The starting design was a 73-residue minibinder modelled against a uracil-DNA glycosylase-like domain-containing protein from Bacillaceae. Its second, third and fourth helices sat against a largely helical patch of the target.

Target: MKDDFAFDMSDISPIIFKPDYYNSYPSFVNRSNGISHFHLKTSIMSCSTCSYHEGDYTLPLNNMHASFMIVGETPYDVHFETEHGQILSHIIRQLHVDLDHIYLTSIKKSVEAVDPCHKHLSSEVIVIQPKMIVALGYGPANSLSDQIDFPGQGKTLINGSDFVVTHSLEDIIHEPSKYEELFQHMQMAFNQWQFRLQQQRSDYNYSRV

Starting binder: MTKKERLEELKRRIAASTDPAEKARLEDEFFAMFFSATDEEFAETMEIAMDVLRKASPEGRRRVLRALDEYLQ

A model of the two together, with the target as the first chain:
Amino acid sequence: MKDDFAFDMSDISPIIFKPDYYNSYPSFVNRSNGISHFHLKTSIMSCSTCSYHEGDYTLPLNNMHASFMIVGETPYDVHFETEHGQILSHIIRQLHVDLDHIYLTSIKKSVEAVDPCHKHLSSEVIVIQPKMIVALGYGPANSLSDQIDFPGQGKTLINGSDFVVTHSLEDIIHEPSKYEELFQHMQMAFNQWQFRLQQQRSDYNYSRV
Amino acid sequence: MTKKERLEELKRRIAASTDPAEKARLEDEFFAMFFSATDEEFAETMEIAMDVLRKASPEGRRRVLRALDEYLQ
């Protein structure tokens, strides 16, 4: 069991950025500020394809400086009051990760969506520039990479984001015995994310000395 | 008045309005002021702006997006 969970920092994988997804993103990507984050949220909330509705589960308000991204299948996965979100909330509390560091999203932006909104996820990755992306299930994983073999795989994407695929929360609801694997995958992702933060801080301090 | 206080006042006026044209005008004024925020002001006002955006009509949200695109060009 433990030997099945490994992060390979040498495994570089391309992110799937189709031209139409890329063209929907504003050209000011080098601006790490609230206006870019607000533009992203406004774009999602204005999309007629996603059928956003007041009163539906909306995407959480995220810290614009969050660097640990968790991608679910639907809004239910990332709202802590739902059955799905309770599982995720429990894991986050056990890992002691501050919510200010977590960017919560899903490949479908409304519960009524039939198809995932790949362009919005691509825009989120471009704007947020996360250090770690956790894909909750094969749907989110396939939206970001075409080189996914199995849950528990960890690798670094070509844009520099680390990437971990694990079970969907729906899988856990239907097969609770998979919870321990989900937790171990999340622990690996959290450990790798902390490693990247320490590496970044070391590089910054060295250059400032 | 701080930008946060000014935006809170505009939010209250938007919520109180029953005239769609007045509501749209107030929303435009709100977001024009919000777009010009400094980084510190964004940290204080983002939640206020998101609440106004969530309560806007679909047409209102699209109007905000167009205005934001223009501002950022």

Hydrophobic side chains from all three helices surrounded the target's F38, while the binder's R61 and D69 added hydrogen bonds. All structures were computed rather than measured, as was every verdict on whether binding rose, fell or held. Each variant was compared with the reference, the best design up to that point.

The first variant was A49E+K55F. The binder's A49 had rested against target F38, whereas K55 had no regular partner. Predicted binding was much weaker, and no reliable pose emerged. A carboxylate beside an aromatic ring was a plausible culprit, though the swaps were not tested separately.

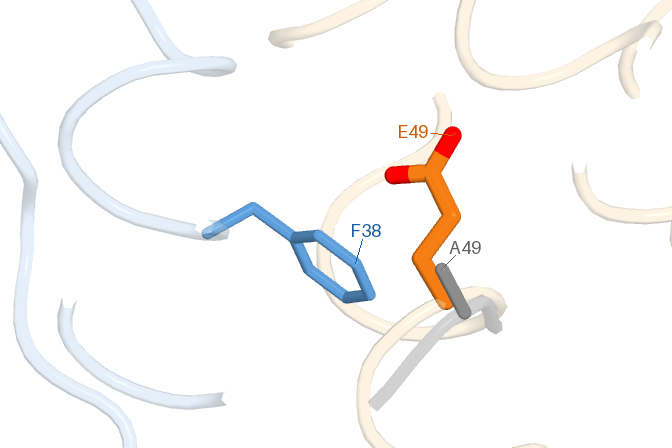
A49E is shown on the reference pose beside target F38, with the old side chain gray, the new one orange and target residues blue. The close-ups each come from a single predicted structure, whose polar contacts are dashed; the discussion ignores those that don't recur across predictions.

In E47L+M50K, the binder's E47 had made no consistent contact, but M50 had touched target F38, K41 and L61. Predicted affinity decreased sharply, leaving the placement uncertain. Lysine may have brought charge into a greasy contact and repelled the target's K41.

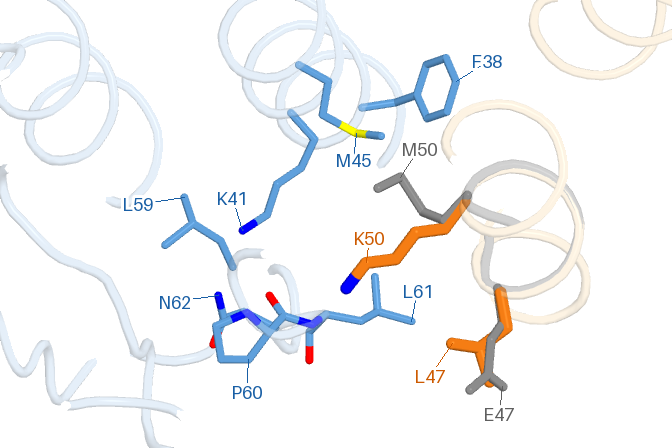
M50K and E47L are laid onto the reference pose near target F38, K41, M45 and L61.

A49E+M50R changed two binder residues that had both leaned on target F38. Predicted affinity was far lower, with no dependable complex. Charging both positions probably spoiled the nonpolar pocket around that ring.

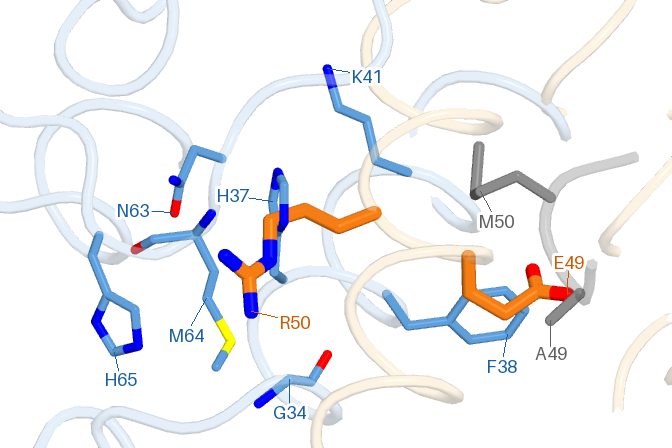
M50R and A49E appear on the reference pose with target G34, H37, F38 and K41.

R61L+L68A altered helix 4. The binder's R61 had lain against target M45 and hydrogen-bonded to its backbone, with another bond from its own backbone to target S46. L68 had touched target I35, F38 and H39. Predicted binding was about the same, and the reference stayed.

In a shifted pose, the new leucine met target M45 and S46, and the alanine kept only H39. The binder's V64 and Y71 reached target F38 and I35, respectively, perhaps making up for the lost contacts.

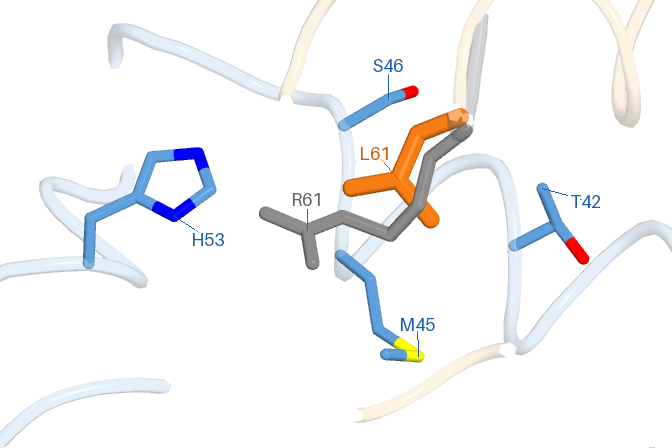
R61L is shown near target T42, M45, S46 and H53, with the old binder laid onto the new pose.

F34Y+R61Y put tyrosines in place of binder F34, which had touched target F38, and the hydrogen-bonding R61. Predicted binding was far weaker, and the binder could not be placed with confidence. A buried hydroxyl or a rigid ring replacing flexible arginine might have been responsible.

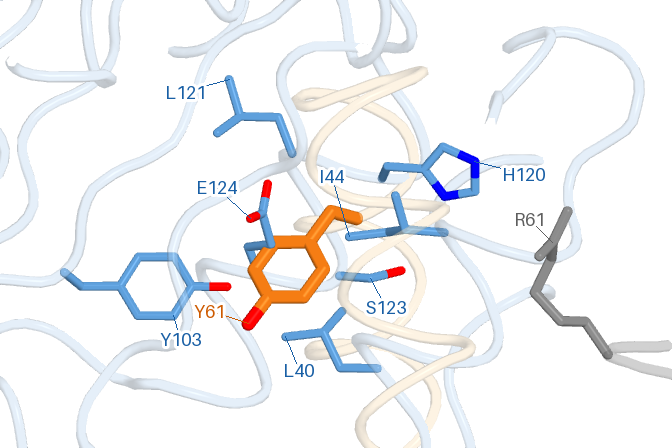
R61Y is laid onto the reference pose, with target L40, I44, Y103 and H120 among the residues drawn.

F34P+L72I replaced the same phenylalanine along with binder L72, which had contacted target F28, I35 and H39. Predicted affinity decreased. Proline had no stable partner and may have distorted helix 2, while isoleucine kept target I35 and H39 but missed F28. The binder's V64 and L68 gained target T42, and its Y71 took over target I35 from L68.

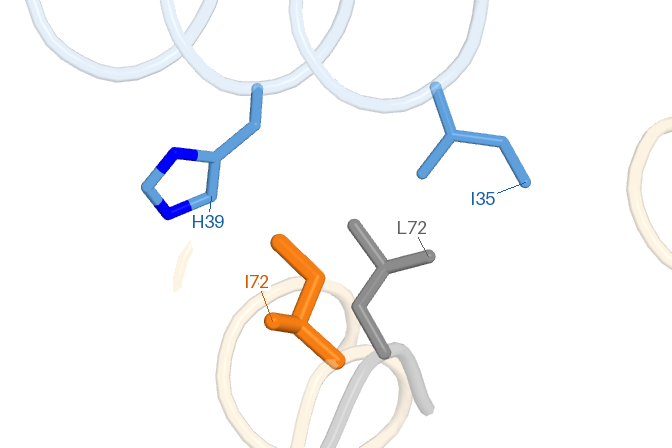
L72I is shown beside target I35 and H39, with the old binder laid onto the new pose.

Next came F42M+L72F. The binder's F42 had covered target G34 and I35, and L72 had lain against target F28, I35 and H39. Predicted affinity increased, and this variant became the reference.

Methionine retained target G34 and I35, and the new phenylalanine touched I35 and H39. Elsewhere, the binder's D39 met target N33 and hydrogen-bonded to the G34 backbone, and its R54 reached target T58, although its L65 lost target H39. Flexible methionine may have let helix 3 settle more closely, but neither swap could be credited alone.

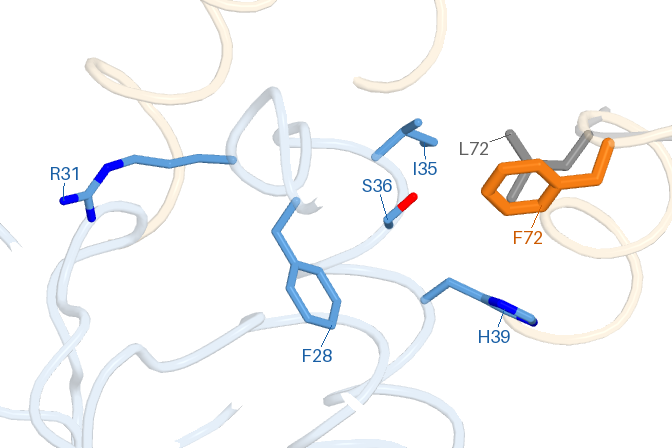
L72F is shown among target F28, R31, I35, S36 and H39.

F35W+M42F enlarged binder F35, then touching target I35 and F38, and reversed the swap beside target G34 and I35. Predicted binding was weaker. Tryptophan held only target I35, and although the restored phenylalanine kept both partners, the recently gained contacts of binder D39 and R54 disappeared. The bulkier rings may have propped helix 3 away.

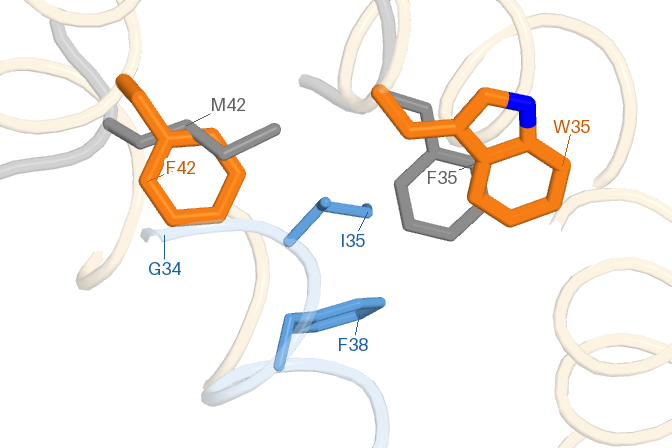
M42F and F35W are shown with target G34, I35 and F38.

In L68H+F72H, both original binder residues had contacted target I35 and H39, with L68 also reaching F38 and T42. Predicted affinity fell steeply, and no trustworthy pose remained. Two polar rings probably made poor cover for this largely hydrophobic surface.

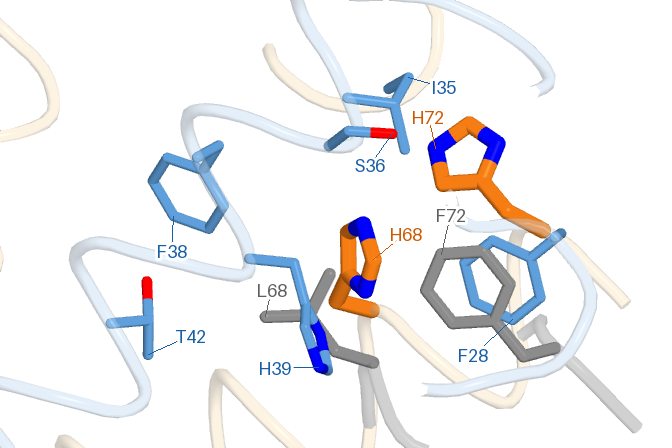
L68H and F72H are shown with target F28, I35, S36, F38, H39 and T42.

D39L+V64Y changed binder D39, the partner of target N33 and the G34 backbone, and V64, which had only grazed target F38 and T42. Predicted binding was much weaker, with the binder's position unresolved. Leucine could not form a side-chain hydrogen bond, and tyrosine may have crowded the interface.

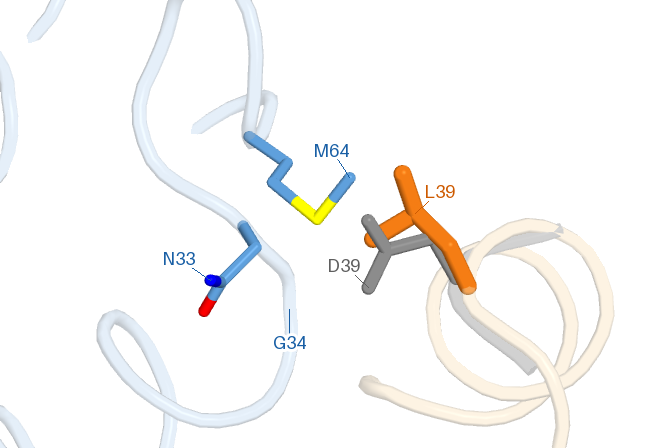
D39L is laid onto the reference pose near target N33, G34 and M64.

A49F+L68M kept two binder positions nonpolar. A49 had touched target F38, and L68 had spanned target I35, F38, H39 and T42. Predicted affinity was far lower, and no convincing pose was found. Since every variant replacing A49 had fared badly, a shortage of room there seemed likely, though methionine could also have contributed.

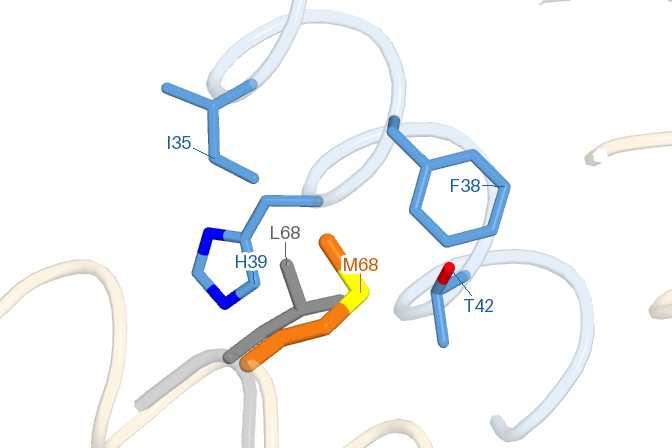
L68M appears on the reference pose beside target I35, F38, H39 and T42.

In A43L+R54K, the binder's A43 had contacted target M64, and R54 had touched target M45 and T58. Predicted affinity was lower. Leucine kept target M64, but lysine retained only M45, perhaps because of its shorter reach. The binder's D39 also left target N33 and formed a hydrogen bond with S32.

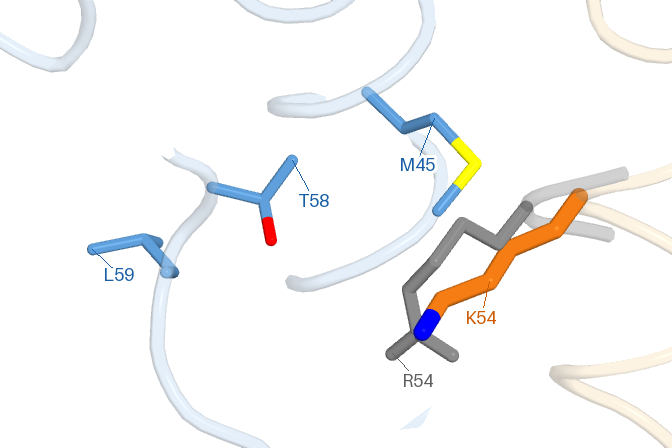
R54K is shown with target M45, T58 and L59.

F34I+R61E replaced the binder residues lying against target F38 and M45, respectively. Predicted affinity decreased greatly. Isoleucine still touched target F38, but glutamate merely brushed S46. The binder's F35 and L53 lost target F38 as its M42 gained it, and its R54 lost target T58. Glutamate probably covered target M45 poorly, and beta-branched isoleucine may have suited helix 2 less well.

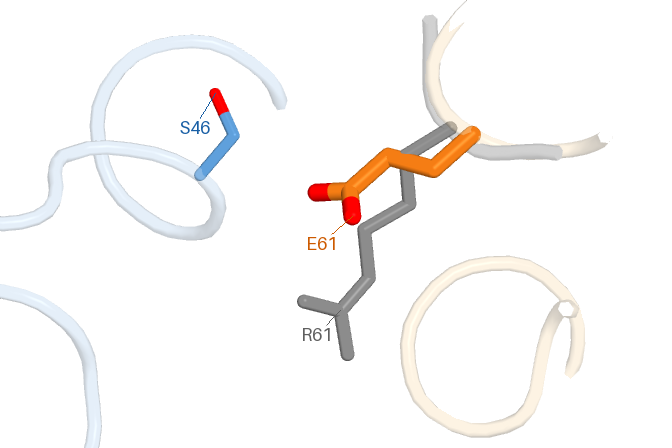
R61E is shown near target S46, with the old binder laid onto the new pose.

F34L+M50L introduced two leucines. Both old binder residues had touched target F38, and M50 had also met K41. Predicted binding was stronger, making this the new reference.

The leucines preserved those contacts. The binder's M42 gained target F38 while its F35 lost it, and its M46 reached target H37 and L61. Compact, helix-friendly leucines may have allowed their neighbours to fit more snugly, although their separate effects were unknown.

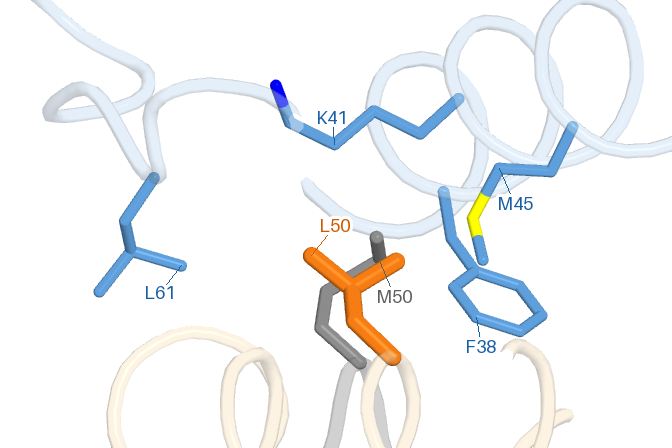
M50L is shown among target F38, K41, M45 and L61.

L34R+D39N changed binder L34, beside target F38, and D39, which had touched target N33 and bonded to the G34 backbone. Predicted affinity was much lower, without a credible pose. Arginine likely disturbed the hydrophobic cluster, and asparagine may have accepted the hydrogen bond less well than aspartate.

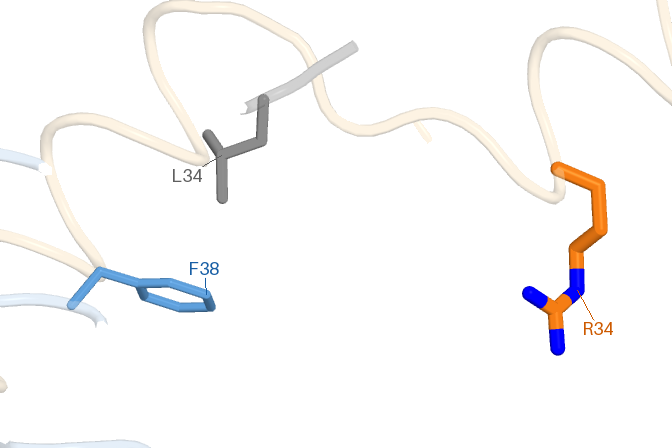
L34R is laid onto the reference pose beside target F38.

The best design overall carried F34L+F42M+M50L+L72F. Its predicted binding was far stronger than that of the start, and its interface was modelled with confidence.

Final binder: MTKKERLEELKRRIAASTDPAEKARLEDEFFAMLFSATDEEMAETMEIALDVLRKASPEGRRRVLRALDEYFQ

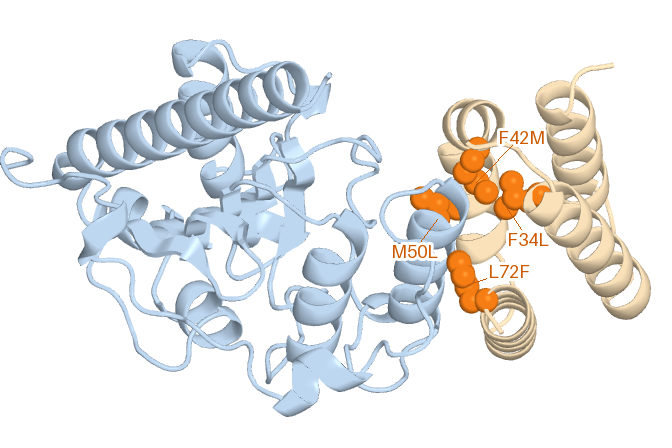
The final complex is shown with the target pale blue, the binder pale orange and the side chains that differ from the start as orange spheres.

The predictions favored, above all, a well-fitted nonpolar pocket for the target's F38, built from binder F31, L34, M42, M46, A49, L50, L53 and L68. The preferred combination had leucine at binder positions 34 and 50, flexible methionine at 42 and small alanine at 49. On helix 4, aromatic F72 covered target F28, I35, S36 and H39, while Y71 added to the cover on I35.

Around this core, the modelled interface used polar residues with specific partners: binder D39 for the target's G34 backbone, D69 for target H39, and R61 for target H53 and the M45 backbone. The binder's R54 also lay along target M45. There was some latitude, since R61L+L68A left predicted binding of the starting design about unchanged.

Because swaps always came in pairs, the warnings were inferences. The predictions argued against charge at binder positions 34, 49 and 50, extra bulk at 35, 49 and 64, proline in helix 2, paired histidines at 68 and 72, tyrosine or glutamate at 61, and giving up the aspartate at 39.